User: The target is a NUDIX hydrolase from Bacillales.

Target sequence: MISQAAIVHSGNVLMVKQKVQRGAVVWNFPGGGVEPNETPEQACTREVKEETGYTVEIQALLQKSPSKYTFLAGVKGGGLFIDRTLPENEDIFEAKWIALDDIDKFDSYTWPVINRILQRKRESEAQLQ

Starting binder sequence: GELQRSILEQLTPEQREKFFKFMAEYYEALFGETDFTKETYDNFPSDELLAGAKHFFAKNGIPFKEPQ

Folding the sequences together gives this model.
Amino acid sequence: MISQAAIVHSGNVLMVKQKVQRGAVVWNFPGGGVEPNETPEQACTREVKEETGYTVEIQALLQKSPSKYTFLAGVKGGGLFIDRTLPENEDIFEAKWIALDDIDKFDSYTWPVINRILQRKRESEAQLQ
Amino acid sequence: GELQRSILEQLTPEQREKFFKFMAEYYEALFGETDFTKETYDNFPSDELLAGAKHFFAKNGIPFKEPQ
């Protein structure tokens, strides 16, 4: 079971450039495996802190599949830092705030999440009218 | 259905092959399932299919005409 975060701030989402199990290097959401004694939410915040240096607040569940939880999150504190002393960060090469409209950065695996974020934004804007 | 047909009619055979590869991965991302067939495509939920198709067309520089 994987838990990951779409961390959104000012029209950007935080992504990590990492090597995945199929060997490709891709832009992906920060996250990782849920450990036996934690909830998916706890795993999400722990992995985000380890991989990006940010402390985040879970705001919503965006997407759940049999193998993965994806949460919407906002920054509570910290700052961008990839701790290279952690073995689990070995495959994370870069972290970057990517604009939500930067289509070329989102692939078949990440687009469902980005689309959900954009839908929530459109729905929120419609309510203010 | 009509949406599935309309999408394919806008793609060349070569583009359809890339599209189905994209759709298989997209389906796995949405539902956690890896078995993607023509039947899977034909039964794809319309809102998710539309969102995926729009992204694929935009990323590949293909103009997309949405069904009414």

All structures and effects on binding here are computed predictions, not measurements.

Does A51S make the binder less effective at binding the target?

Expert: No, it is predicted to be more effective. Binder Ala51, in helix 4, hydrogen-bonds to target Trp111 through its backbone. Serine keeps that bond, and its hydroxyl adds bonds to target Trp111 and Asn115, which may account for the gain. This candidate becomes the incumbent.

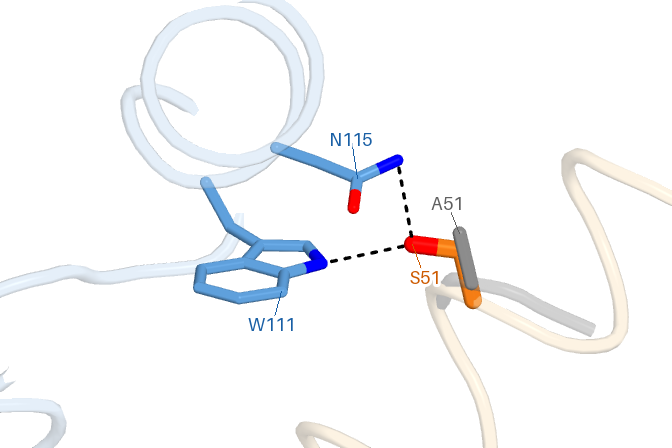
A51S beside target Trp111 and Asn115, with the old side chain gray, the new one orange and target residues blue. In every panel, a dashed line is a polar contact in that particular model; a bond that most other predictions lack is treated as absent in the text.

User: Choose one label for E33K/L50E: beneficial, detrimental, or neutral.

Expert: Beneficial, by prediction. Neither binder position, 33 in a loop or 50 in helix 4, touches the target consistently before or after, so contacts don't explain the gain. Both mutations carry forward, their separate effects unknown.

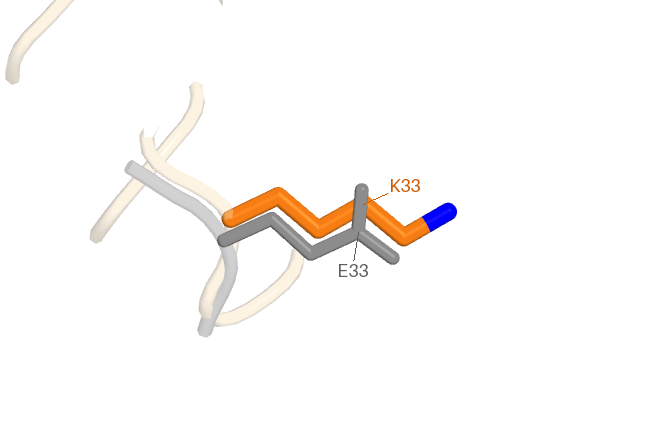
E33K, with no target residue near enough to draw.

User: State how K38E alters the interaction with the target.

Expert: The predicted interaction is greatly diminished. Binder Lys38, in helix 3, has no lasting target contact, yet the glutamate variant cannot be placed reliably on the target. The charge reversal may act indirectly. The incumbent stays.

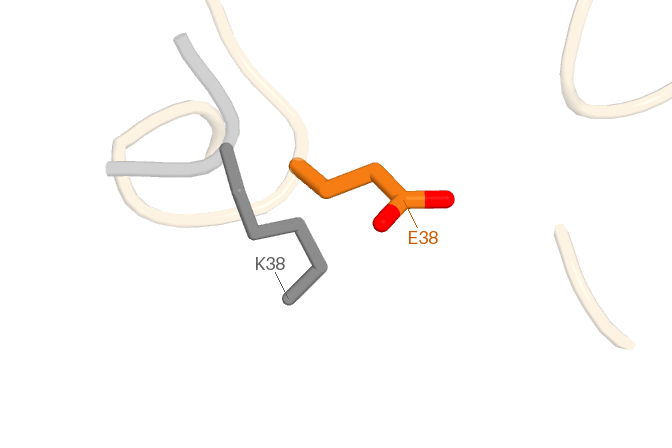
K38E, with no target residue in drawing range.

User: Does S51E make the binder less effective?

Expert: Yes, far less effective in the prediction. Binder Ser51 hydrogen-bonds to target Trp111 and Asn115, whereas glutamate only grazes them. A long, charged side chain probably fits poorly here, and serine is kept.

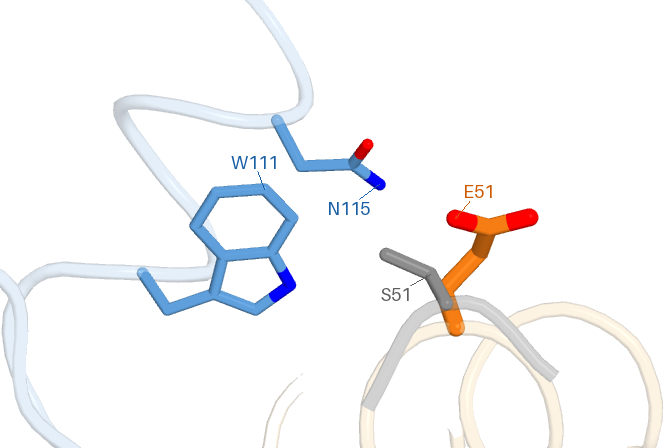
S51E with target Trp111 and Asn115.

User: Is S51A beneficial, detrimental, or neutral?

Expert: Neutral, as modelled. Restoring the binder's alanine removes the hydroxyl bonds to target Trp111 and Asn115 but preserves the backbone bond to Trp111. Serine's earlier advantage does not show with E33K/L50E present, so small size may matter more than the hydroxyl. The incumbent retains Ser51.

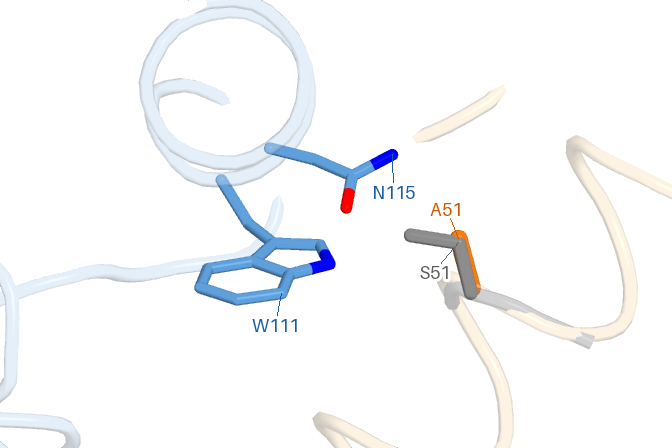
S51A with target Trp111 and Asn115.

User: How does K21E/E25I alter the interaction?

Expert: It is predicted to be greatly diminished. In binder helix 2, Lys21 makes no persistent contact, while Glu25 hydrogen-bonds to target Ser108 and lies against Tyr109. The candidate has no dependable binding position and is dropped. Isoleucine's inability to form that bond is a plausible cause, but the mutations' effects cannot be separated.

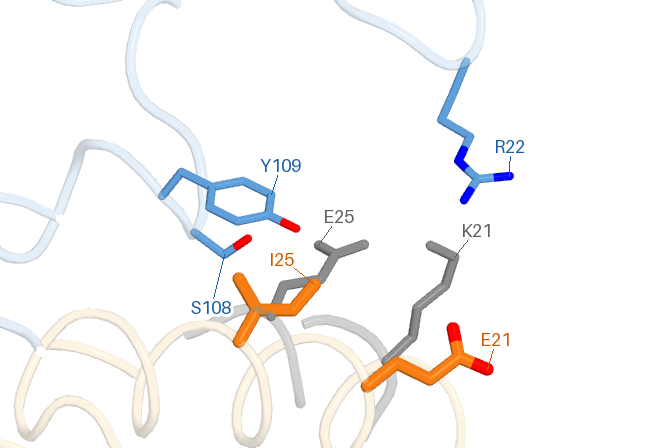
K21E/E25I with target Arg22, Ser108 and Tyr109.

User: Does L30F render the binder less effective?

Expert: Yes, predicted binding is much worse. Binder Leu30 rests against target Pro112, and with phenylalanine no convincing arrangement of the complex emerges. The ring is also hydrophobic but may be too bulky for the space. Leucine stays.

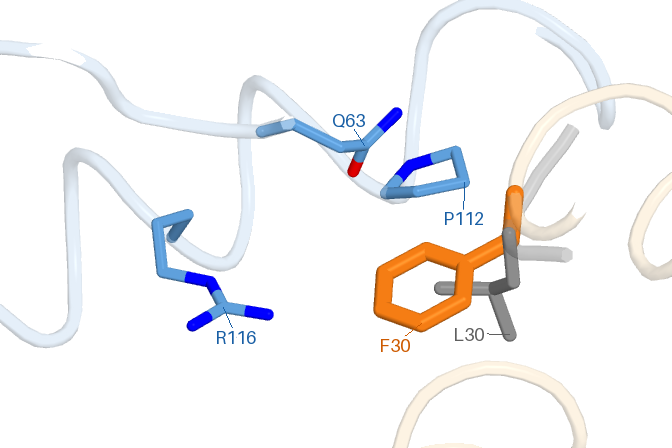
L30F with target Gln63, Pro112 and Arg116.

User: Choose a label for S46E/S51E: beneficial, detrimental, or neutral.

Expert: Strongly detrimental, by prediction. Binder position 46 has no stable contact either way. Binder Glu51 keeps the backbone bond to target Trp111 and leans on Asn115, but serine's side-chain bonds are gone. New packing of binder Tyr26 against target Trp111 does not rescue the candidate. S51E alone fares similarly, making it the likely cause. Neither mutation is kept.

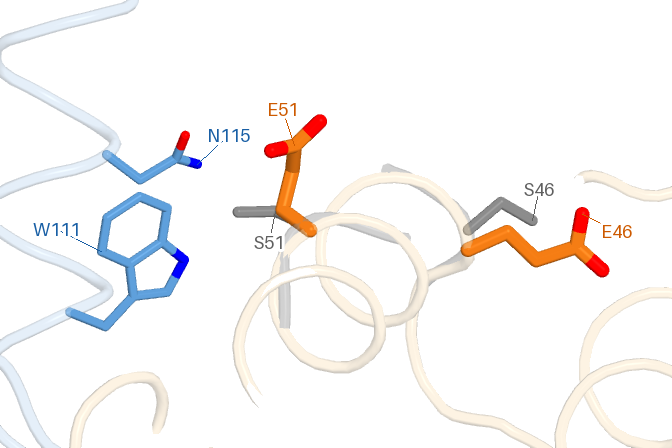
S46E/S51E with target Trp111 and Asn115.

User: State how Y26T alters the interaction.

Expert: The computed interaction is sharply diminished. Binder Tyr26 sits against target Pro112, while threonine only brushes Pro112 and Ser108. It seems too short to supply the nonpolar surface needed here, so the incumbent stands.

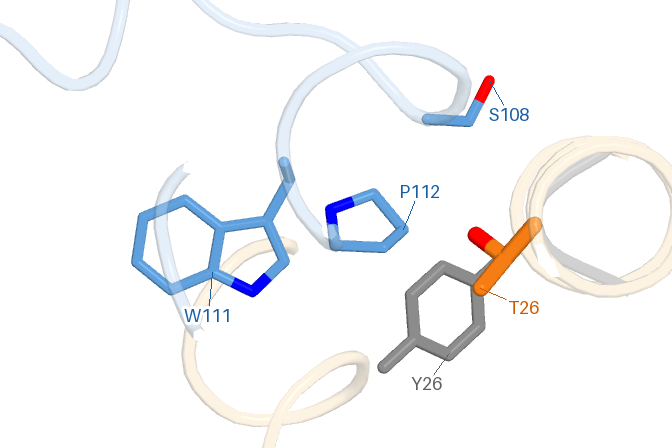
Y26T with target Ser108, Trp111 and Pro112.

User: Does H55F make the binder less effective?

Expert: No, it is expected to be more effective. Binder His55, in helix 4, contacts target Ile103, Phe106 and Trp111 and hydrogen-bonds to the Phe106 backbone. Phenylalanine gives up that bond and Ile103, nestling against target Phe106, Asp107 and Trp111. Binder Lys59 also loses its packing with target Asp104. A nonpolar ring apparently suits the aromatic neighbours enough to outweigh these losses. This candidate is the new incumbent.

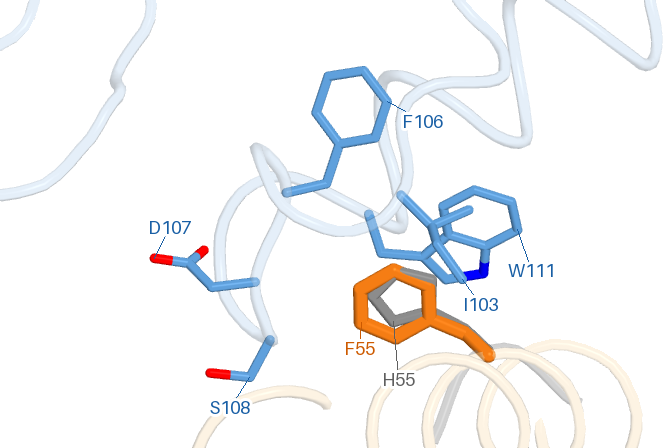
H55F with target Ile103, Phe106, Asp107, Ser108 and Trp111.

User: Is G32I beneficial, detrimental, or neutral?

Expert: Severely detrimental, as modelled. Binder Gly32, in a loop, skims target Ser65 and Pro66, and with isoleucine the binder's placement becomes uncertain. The loop may need glycine's backbone freedom or lack room for a branched side chain. Glycine remains.

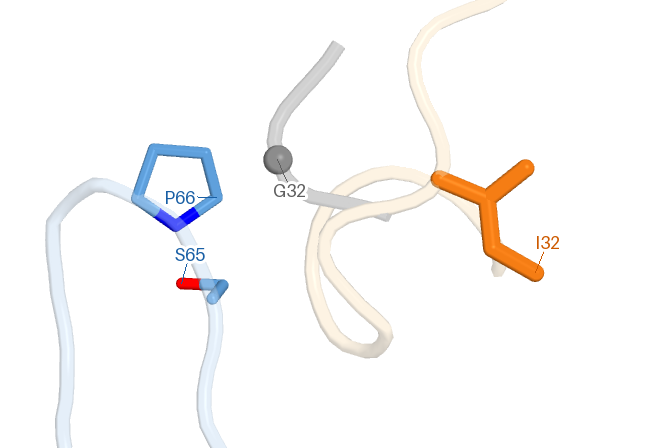
G32I laid onto the incumbent's pose, with target Ser65 and Pro66.

User: How does E25R alter the interaction?

Expert: The predicted interaction is diminished. Like binder Glu25, arginine lies against target Tyr109, but it loses the hydrogen bond to target Ser108. That serine probably prefers an acceptor such as carboxylate, and glutamate is retained.

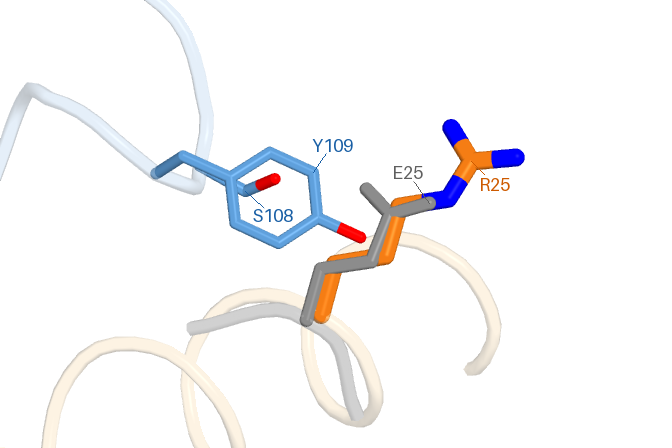
E25R with target Ser108 and Tyr109.

User: Does F22Y render the binder less effective?

Expert: Yes, less effective by prediction. Either ring at binder position 22 rests on target Ser108, so the contacts leave the decline unexplained. The incumbent keeps phenylalanine.

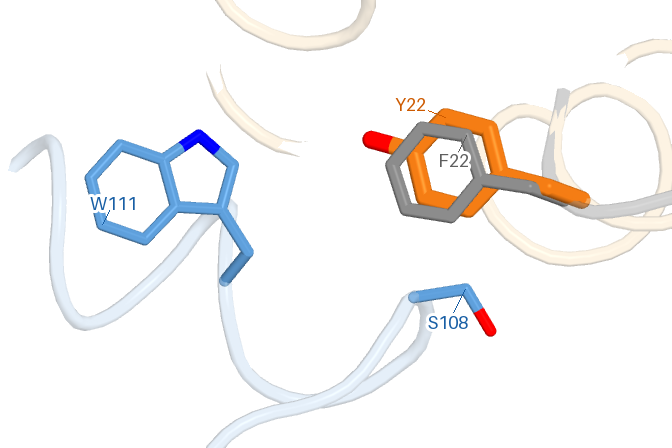
F22Y with target Ser108 and Trp111.

User: Label Y26L as beneficial, detrimental, or neutral.

Expert: Neutral in the prediction. In the incumbent, Tyr26 meets target Trp111 and Pro112. Leucine keeps only Pro112, while binder Glu28 gains a hydrogen bond to target Tyr109. Set beside Y26T, this suggests that hydrophobic bulk against the proline matters more than aromaticity. Tyrosine stays.

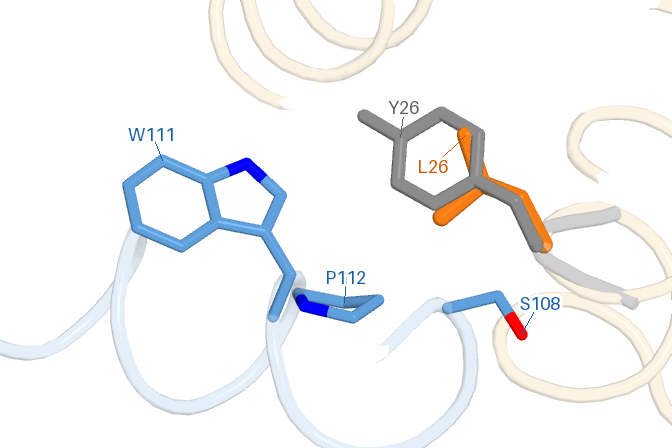
Y26L with target Ser108, Trp111 and Pro112.

User: State how A58I/K59D alters the interaction.

Expert: The modelled interaction is greatly diminished. Binder position 58 only grazes target Ile103 with either residue. Binder Lys59 hydrogen-bonds to the backbone of target Phe106, whereas aspartate loses that bond and brings negative charge near target Asp104. The binder also shifts on the target. Repulsion and the lost bond are plausible causes, though A58I may contribute. Both mutations are dropped.

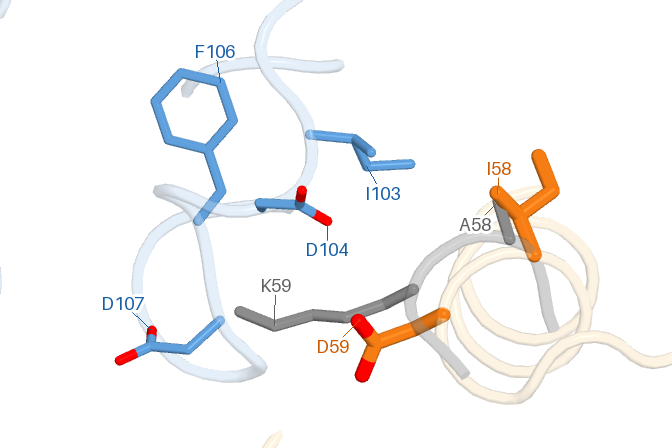
A58I/K59D with target Ile103, Asp104, Phe106 and Asp107.

User: Does D42Y make the binder less effective?

Expert: No, it is predicted to be about equally effective. Binder position 42, in helix 3, has no sustained target contact as aspartate or tyrosine. The incumbent is unchanged.

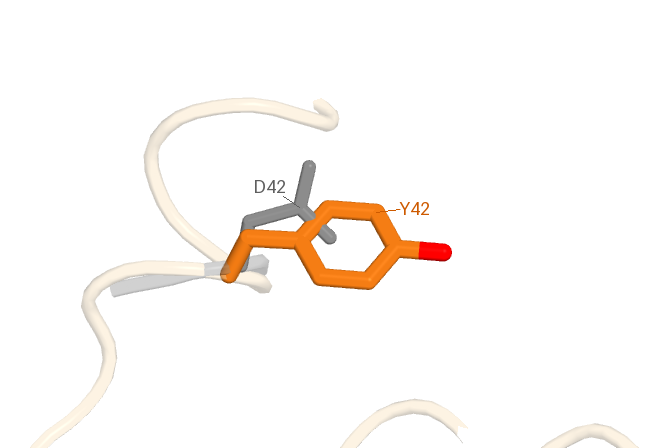
D42Y, with no target residue close enough to show.

User: Which design is best overall?

Expert: The incumbent carrying E33K/L50E/A51S/H55F. It is predicted to bind far better than the starting design, and its interface is modelled with confidence.

Final sequence: GELQRSILEQLTPEQREKFFKFMAEYYEALFGKTDFTKETYDNFPSDELESGAKFFFAKNGIPFKEPQ

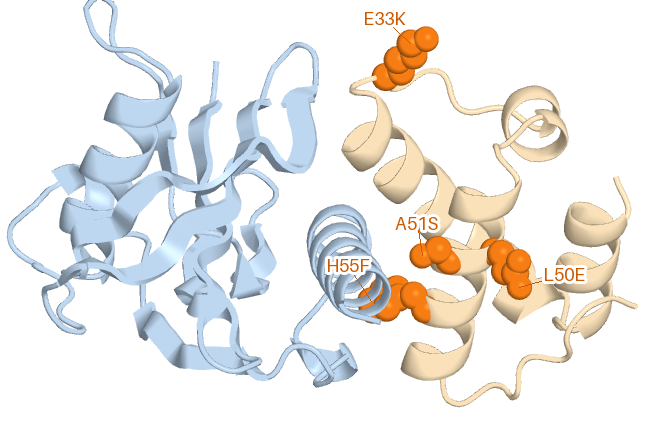
The whole final complex, with the target pale blue, the binder pale orange and side chains that differ from the start as orange spheres.

User: What does this target want from a binder?

Expert: The predictions favor an interface carried by binder helices 2 and 4, mainly covering the target from Phe106 to Asn115.

On binder helix 2, they favor Phe22 against target Ser108, and an acceptor, Glu25, bonding to that serine while lying on target Tyr109. Binder Ala29 also meets that tyrosine and makes a backbone bond to target Gln63. Target Pro112 is covered by binder Leu30 and a sizeable, largely hydrophobic residue at 26, either tyrosine or leucine.

On binder helix 4, they favor a small residue at 51, serine or alanine, beside target Trp111, and a nonpolar ring at 55 against target Phe106 and Trp111. Binder Lys59 supplies a donor to the backbone of target Phe106. The binder pair Lys33 and Glu50 is also favored, as is keeping Lys38, for reasons the contacts do not reveal.

The predictions argue against glutamate at binder position 38 or 51, tyrosine at 22, arginine at 25, threonine at 26, added bulk at 30 or 32, and probably negative charge near target Asp104.